# Shaping a nanobody against a Hyphomicrobium response regulator

The target is a response regulator from Hyphomicrobium, possibly one domain of it: MSIVFARERVSDSSREVGVLIVEDSWNVAQSIKATVERAGGRALGPVPTVREALHALDTQPVSLALVDMNLRDGFADPLVDELIARAIPYAIITAYEALPSNADRAALDRMMKPLDHERIASLISRFTGPAQDDQSAQV

The starting nanobody, numbered straight along its chain: QVQLQESGGGLVQAGGSLRLSCVASGRINSSFLNVWFRQAPGKERKFVAAIFGDFIRYAESVKGRFTISRDNAKNTVHLQMNSLKPEDTAVYYCHSFDVRRARGYWGKGTQVTVSS

Structure prediction before any mutation:
């Protein structure tokens, strides 16, 4: 009898850690999607516009948004405003090192293009990893 | 499931200090993002500070004056506010976001009034 499932730790990794990808470059969006999925997240979208991203916030359980600030239809500032208002975690992707419009924003990370996919995976892993009850770990 | 209660607000003179606390009655852990927001009368609610594990962020208007922290043993998030200014006057709200469930919880708010 050597067929023993490790039943616990069949994690709730599939459990709705939805990562909304807001990026209008198809190649970039697909590469981010692949990275999110490899890191154990569920990719939502990708969507190329602020309007579609706002719709996704209304219709899906978004746990994290990865937002390209430079979209074909303008700046993503209105989306960031809504993410802050809803207190939804997000990270910024930008081609520019200094875009001061986001100085007071609550971004978890600000990532430059060309993207460091290890950094994206590391961020996702904070969301998909085992939860710990920090209260119970103290002596 | 998670209920949040803020405390530590009050009236203080400009240049003074206050320490806000947000006590959670439900279980929170390292997969929760904790945020302080504030809302002045007639204005929209604005971000103040966030903590998520060892990740910390501040609004530019409070950077260097405010410190967010988390006491996991007491299930409490704090906001130490130093060098207070009249423009810091607002109701301060605690928010906790369960990233696994995509669910957020709001406190009821605590008033901070900074007199000149």
């Amino acid at each position: 009898m050597s067929i023993v499932f490790a039943r616990e730790r069949v994690s709730d990794s599939s459990r709705e850690v939805g990562v909304l990808i807001v990026e209008d470059s198809w190649n970039v969006a697909q590469s981010i999607k692949a990275t999110v999925e490899r890191a154990g997240g569920r990719a939502l979208g990708p969507v190329p516009t602020v309007r579609e991203a706002l719709h996704a916030l209304d219709t899906q359980p978004v746990s994290l948004a990865l937002v390209d600030m430079n979209l074909r239809d303008g700046f993503a500032d209105p989306l960031v405003d809504e993410l802050i208002a809803r207190a939804i975690p997000y990270a910024i992707i930008t081609a520019y090192e200094a875009l001061p419009s986001n100085a007071d924003r609550a971004a978890l990370d600000r990532m430059m293009k060309p993207l460091d996919h290890e950094r994206i995976a590391s961020l996702i892993s904070r969301f998909t990893g085992p939860a710990q009850d920090d209260q119970s770990a103290q002596v | 499931q998670v209920q949040l209660q803020e405390s530590g607000g009050g009236l203080v003179q400009a240049g003074g200090s206050l320490r806000l606390s947000c006590v959670a009655s439900g279980r929170i852990n390292s997969s929760f993002l904790n945020v302080w927001f504030r809302q002045a009368p007639g204005k929209e609610r604005k971000f103040v500070a966030a903590i998520f594990g060892d990740f910390i962020r501040y609004a530019e208007s409070v950077k260097g004056r405010f410190t967010i922290s988390r006491d996991n043993a007491k299930n409490t998030v704090h906001l130490q506010m130093n060098s207070l200014k009249p423009e810091d006057t607002a109701v301060y709200y605690c928010h906790s976001f369960d990233v696994r469930r995509a669910r957020g919880y709001w406190g009821k708010g605590t008033q901070v009034t900074v007199s000149s």

None of these binders has been made or tested, so every structure and outcome is a prediction.

## CDR2 and CDR3

The first mutant changes the nanobody's arginine 57 to glutamine, and it scores below the starting design. In CDR2, Arg57 hydrogen-bonds to the backbone of the target's Ala107 and Leu108. The shorter glutamine may not reach that far, though the mutant has no reliable pose to confirm it.

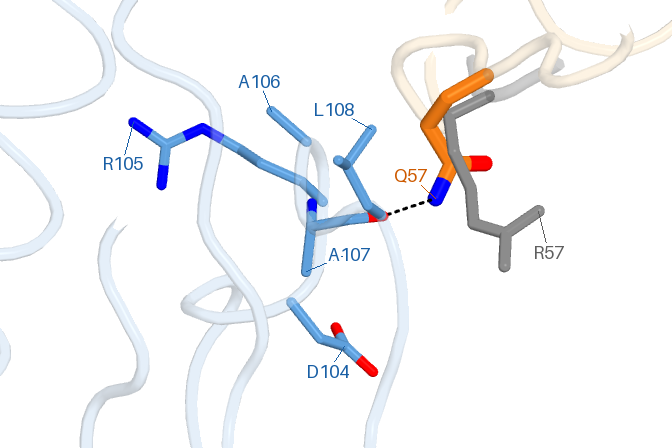
Arginine 57 to glutamine, with the old side chain in gray, the new one in orange and target residues Asp104 to Leu108 in blue. Each close-up shows one of several predicted models, with close polar atoms joined by dashes; the text goes by what most predictions agree on, which may be fewer bonds.

In CDR3, swapping arginine 100 to serine sends computed binding sharply down. Arg100 lies near the target's Arg15, a seemingly awkward pairing of positive charges. But it also rests against that residue and Ala131, and hydrogen-bonds to the backbone of Gly129. Serine is probably too small to do the same, and its complex is uncertain.

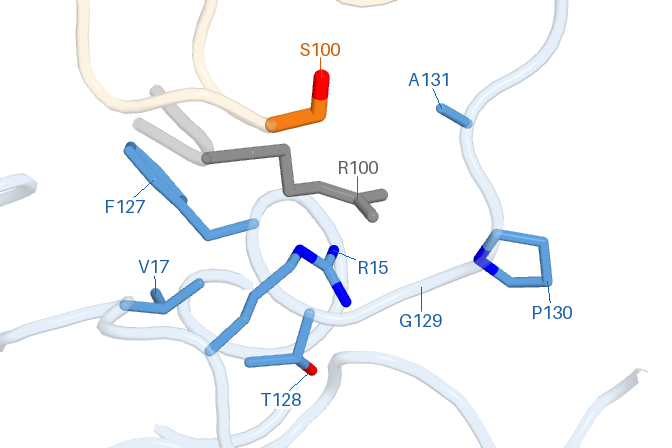
Arginine 100 to serine, overlaid on the earlier pose near the target's Arg15, Gly129 and Ala131.

Changing phenylalanine 52 to glutamate scores far below the start. Phe52 leans on the target's Phe127 and shares a backbone hydrogen bond with Arg126. No dependable pose emerges for the mutant, but a charged carboxylate is likely a poor partner for that aromatic ring.

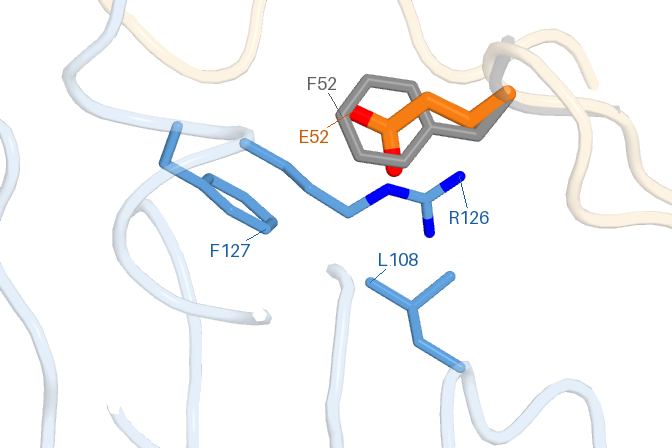
Phenylalanine 52 to glutamate, overlaid on the earlier pose by the target's Leu108, Arg126 and Phe127.

Next comes arginine 100 to leucine, and computed binding falls a long way. Leucine removes the charge repulsion and offers a greasy surface, but its side chain cannot hydrogen-bond to the target's Gly129. That may be the trouble, although the binder cannot be placed with confidence.

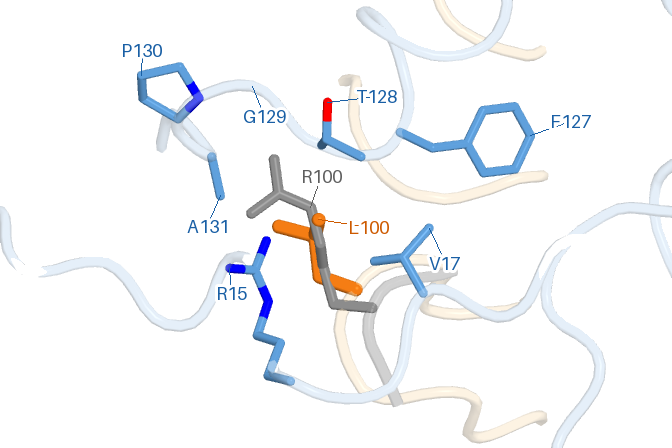
Arginine 100 to leucine, overlaid on the earlier pose beside the target's Arg15 and Gly129.

A double mutant, histidine 95 to phenylalanine with phenylalanine 97 to methionine, scores far below the start. His95 normally touches the target's Ala87, while Phe97 lies against Ser63 and Pro89. The new contacts are unclear, and the loss cannot be assigned to either swap.

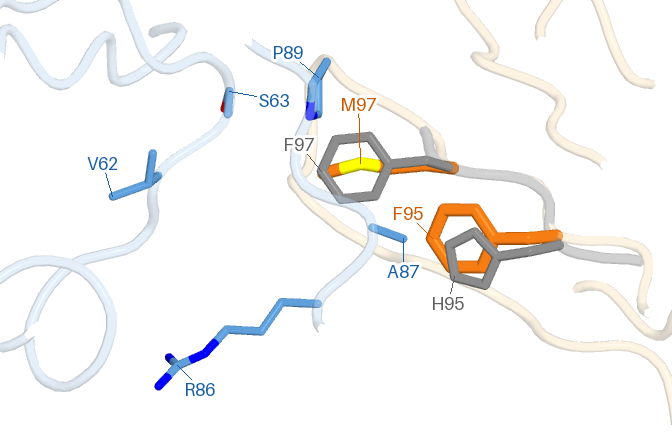
Histidine 95 to phenylalanine and phenylalanine 97 to methionine, near the target's Ser63, Ala87 and Pro89.

Pairing histidine 95 to isoleucine with arginine 100 to serine takes computed binding far down. The swaps replace the partners of the target's Ala87 and Gly129, and leave no trustworthy pose. Ser100 is already costly alone, so this says little about Ile95.

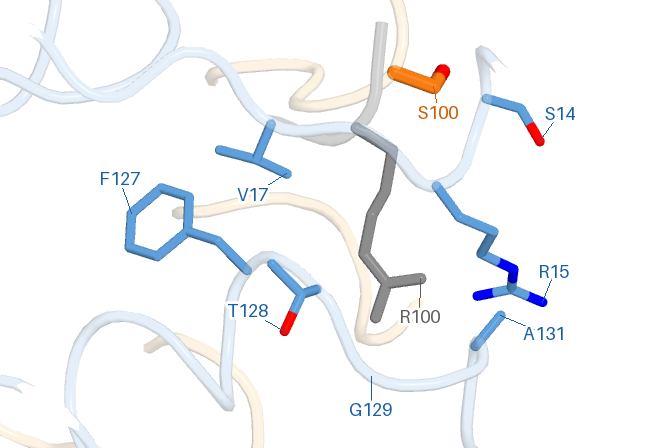
Arginine 100 to serine, with the target's Arg15, Phe127 and Gly129.

With phenylalanine 97 to leucine, the design scores below the start. Leucine keeps the contact with the target's Pro89 but gives up Ser63, and the binder shifts. Its Asp54 loses a salt bridge to the target's Arg126, its Val99 a backbone hydrogen bond to Ser63, and its Arg100 the contact with Ala131. The broad ring seems to help seat the surrounding loops.

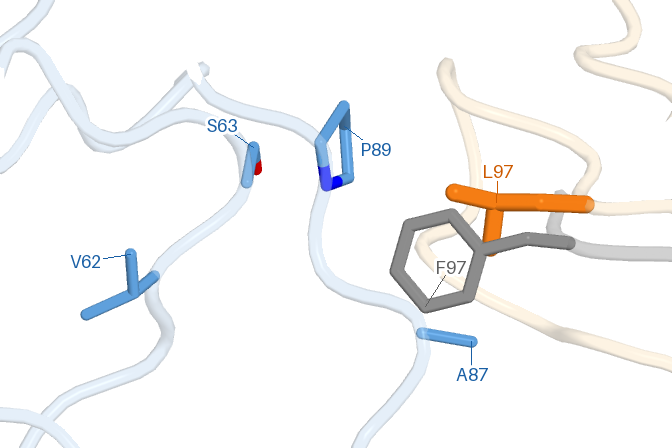
Phenylalanine 97 to leucine, beside the target's Ser63 and Pro89.

Computed binding drops steeply on changing arginine 100 to threonine, and the pose is again unresolved. Serine, leucine and threonine all lack arginine's reach and its hydrogen-bonding guanidinium tip. This suggests that its contacts around the target's Gly129 outweigh any repulsion from Arg15.

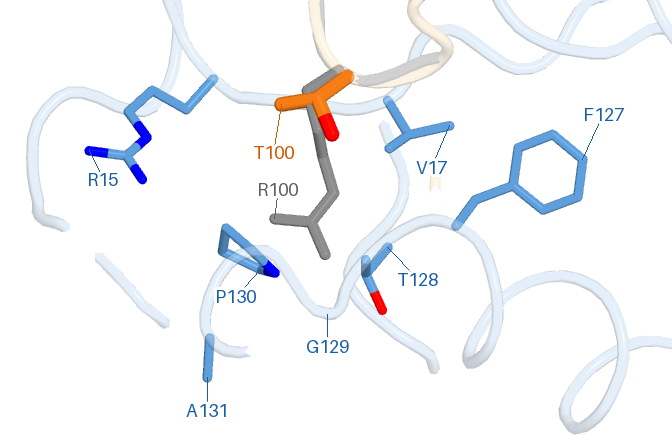
Arginine 100 to threonine, near the target's Arg15, Gly129 and Ala131.

## Around the target's Arg126

The next mutant combines serine 31 to lysine with arginine 57 to glutamine, and scores far above the start. In CDR1, Ser31 only grazes the target's Ala131. Lys31 lies against it and hydrogen-bonds to the backbone of Arg126 and Gly129, where a helix ends. Such helix ends expose carbonyl oxygens, which suit a positive amine.

Gln57 gives up arginine's hydrogen bonds and just brushes the target's Ala106. As the binder shifts, its Phe97 gains contact with the target's Ile88 and its Arg100 leaves Ala131. Because Gln57 alone scores below the start, the gain appears to depend on Lys31. Both swaps carry forward in the best design so far.

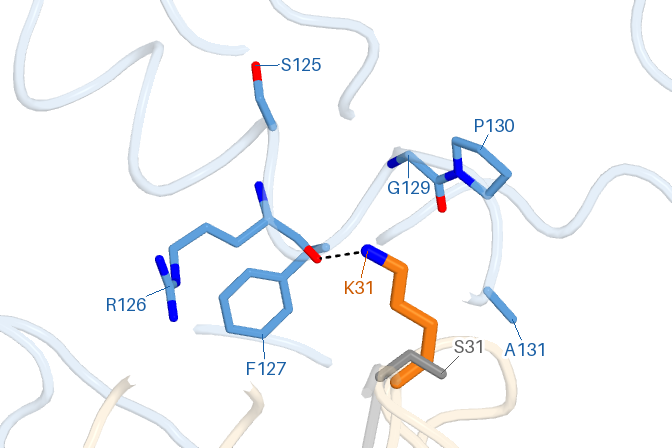
Serine 31 to lysine, with the target's Arg126, Gly129 and Ala131.

On this new background, glycine 53 to leucine brings computed binding down heavily. Leucine turns a faint touch on the target's Arg126 into real packing, and the binder's Glu60 picks up the target's Arg105. However, neighboring Phe52 loses its backbone hydrogen bond to Arg126. The loop may need glycine's small size or flexibility.

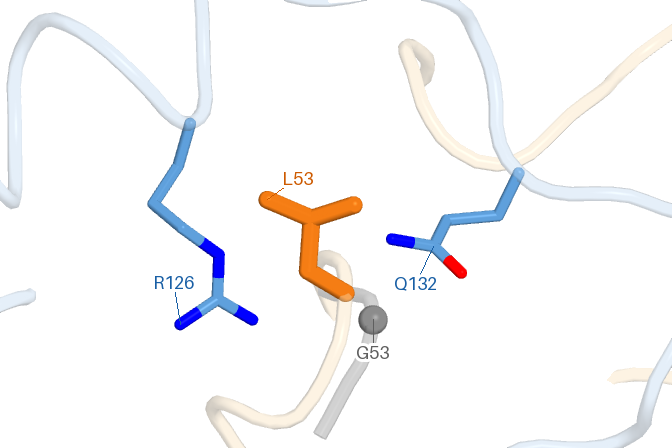
Glycine 53 to leucine, near the target's Arg126 and Gln132.

Together, lysine 31 to glutamine and valine 99 to methionine score far below the best design so far. Gln31 keeps lysine's contacts, and Met99 keeps valine's while adding the target's Pro89. Yet the binder moves. Its Ala102 gains the target's Ser63, but its Phe37 leaves Ile84, and hydrogen bonds break from its Ser30 to Gln132 and its Phe52 to Arg126. The lost charge, the added bulk or both could be responsible.

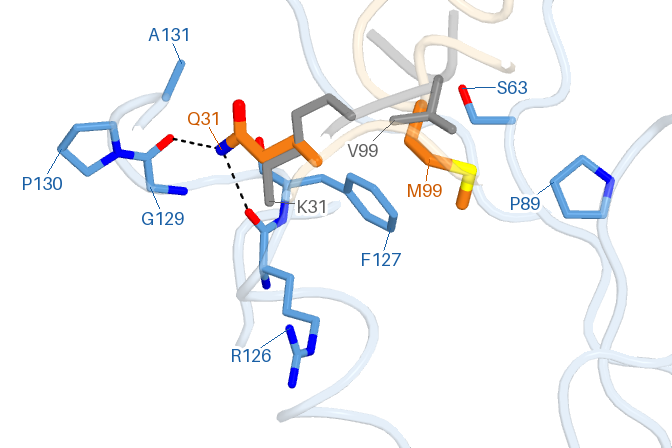
Lysine 31 to glutamine and valine 99 to methionine, among the target's Ser63, Pro89, Arg126 and Gly129.

## CDR3 and the surface around the target's Pro61 and Pro89

Swapping alanine 102 to histidine lowers computed binding greatly. The small methyl group of Ala102 sits against the target's Pro61. A ring may not fit there, though the modelled complex is too uncertain to show a clash.

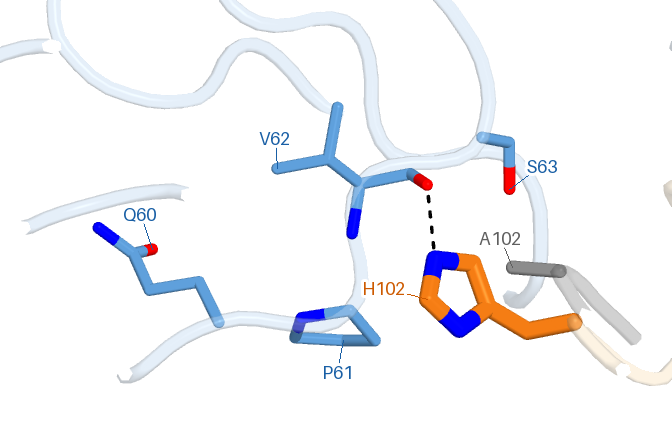
Alanine 102 to histidine, beside target residues Gln60 to Ser63.

A mutant taking phenylalanine 97 to tyrosine scores far below the best design so far. The ring still meets the target's Ile88 and Pro89, and trades packing against Ser63 for a hydrogen bond to the backbone of Val62. Elsewhere, the binder's Arg100 loses a hydrogen bond to the backbone of the target's Phe127. The new bond may not repay the cost of burying a hydroxyl.

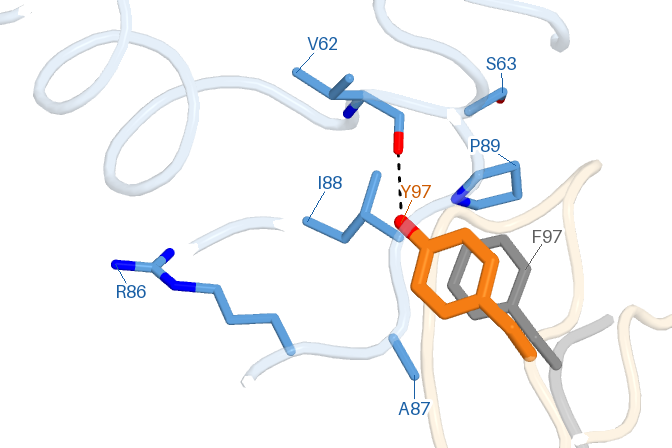
Phenylalanine 97 to tyrosine, with the target's Val62, Ser63, Ile88 and Pro89.

With arginine 103 to glutamate, computed binding goes up, making this the best design so far. Neither side chain has a lasting contact with the target, and the only addition is between the binder's Lys31 and the target's Phe127. Reducing the positive charge of CDR3 might help, but the contacts do not really explain the result.

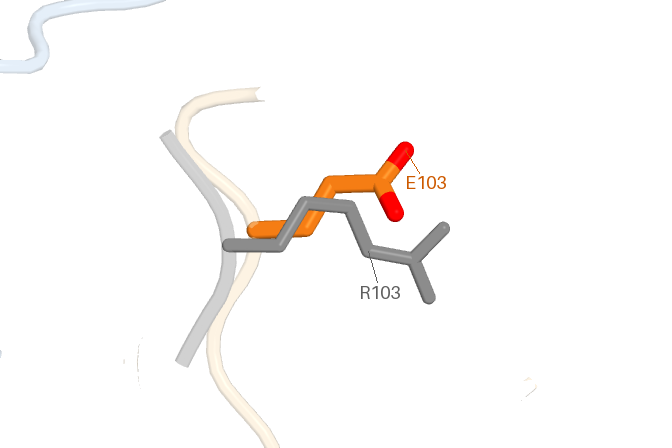
Arginine 103 to glutamate, with no target residue close enough to draw.

Combining isoleucine 56 to threonine with alanine 102 to glutamine scores far below that design. Ile56, in CDR2, has no steady hold on the target, whereas Ala102 touches its Pro61. Crowding at position 102 would fit the histidine result too, but the pose is unreliable and Thr56 could also contribute.

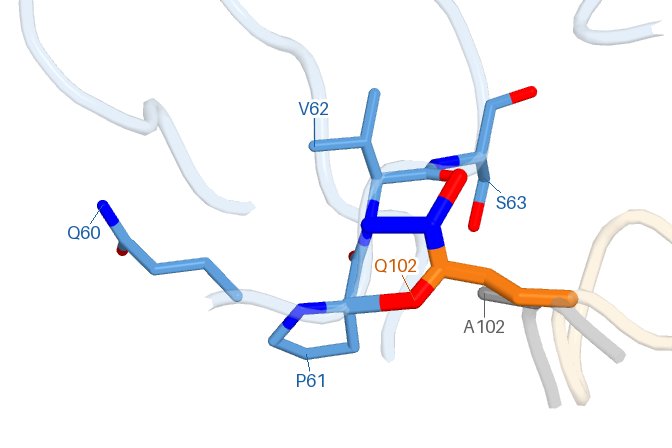
Alanine 102 to glutamine, near the target's Pro61 and Ser63.

Phenylalanine 97 to tyrosine returns, now alongside Glu103, and computed binding again goes far down. Tyrosine makes the same trade of the target's Ser63 for Val62, this time with no contact lost elsewhere. That points toward the hydroxyl itself as the problem.

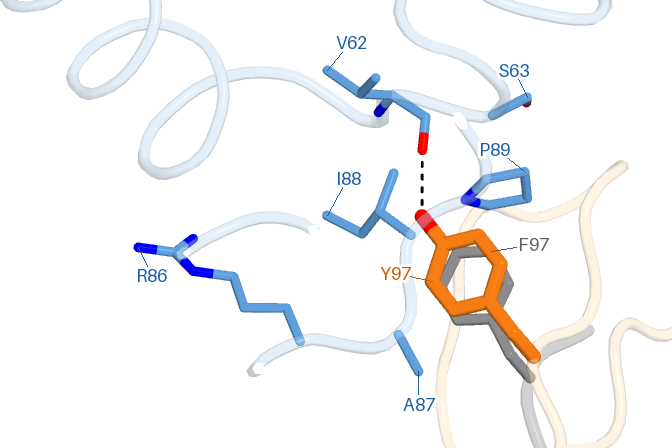
Phenylalanine 97 to tyrosine, beside the target's Val62, Ser63 and Pro89.

In CDR1, changing leucine 33 to tyrosine scores above the best design so far, and the swap is kept. Leu33 touches the target's Pro89, while Tyr33 spans both Pro89 and Ala87. Aromatic rings sit well against proline, and the larger side chain probably covers this nonpolar patch more fully.

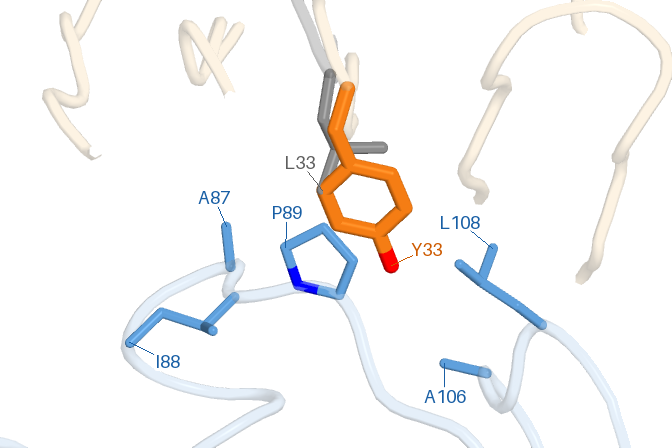
Leucine 33 to tyrosine, with the target's Ala87, Ile88 and Pro89.

## The whole interface

The best design overall carries Lys31, Tyr33, Gln57 and Glu103, and scores far above the start with a confidently predicted interface: QVQLQESGGGLVQAGGSLRLSCVASGRINSKFYNVWFRQAPGKERKFVAAIFGDFIQYAESVKGRFTISRDNAKNTVHLQMNSLKPEDTAVYYCHSFDVRRAEGYWGKGTQVTVSS

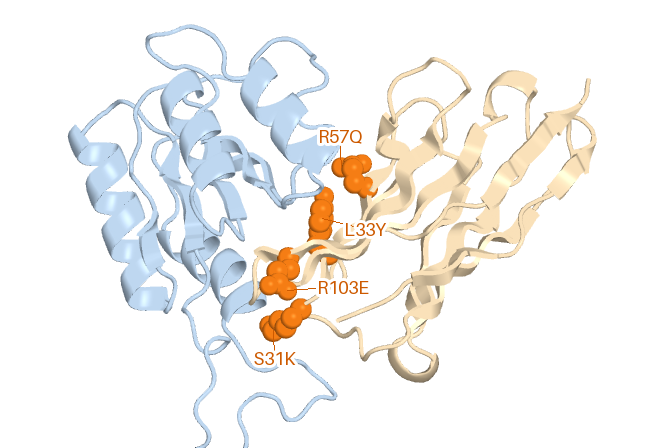
The final complex, with the target in pale blue, the binder in pale orange and the side chains that differ from the start as orange spheres.

The predictions favor a binder that covers the target's nonpolar patches with rings. The nanobody's Tyr33, His95 and Phe97 lie over the stretch from Ala87 to Pro89, and its Phe52 meets Leu108 and Phe127. Its Phe37, Phe47 and Phe55 add packing and its Asp54 forms a salt bridge, though no mutant probes these.

They also favor long, positive hydrogen-bond donors, Lys31 and Arg100, reaching the target's backbone near Gly129. Just off the interface, glutamate is preferred to arginine at binder position 103. Gln57 is carried along with no evidence that it helps.

The binder swaps to avoid, on these predictions, are shortening Arg100, putting an acid at 52, and replacing Phe97 with leucine or tyrosine. Positions 53 and 102 appear best kept small.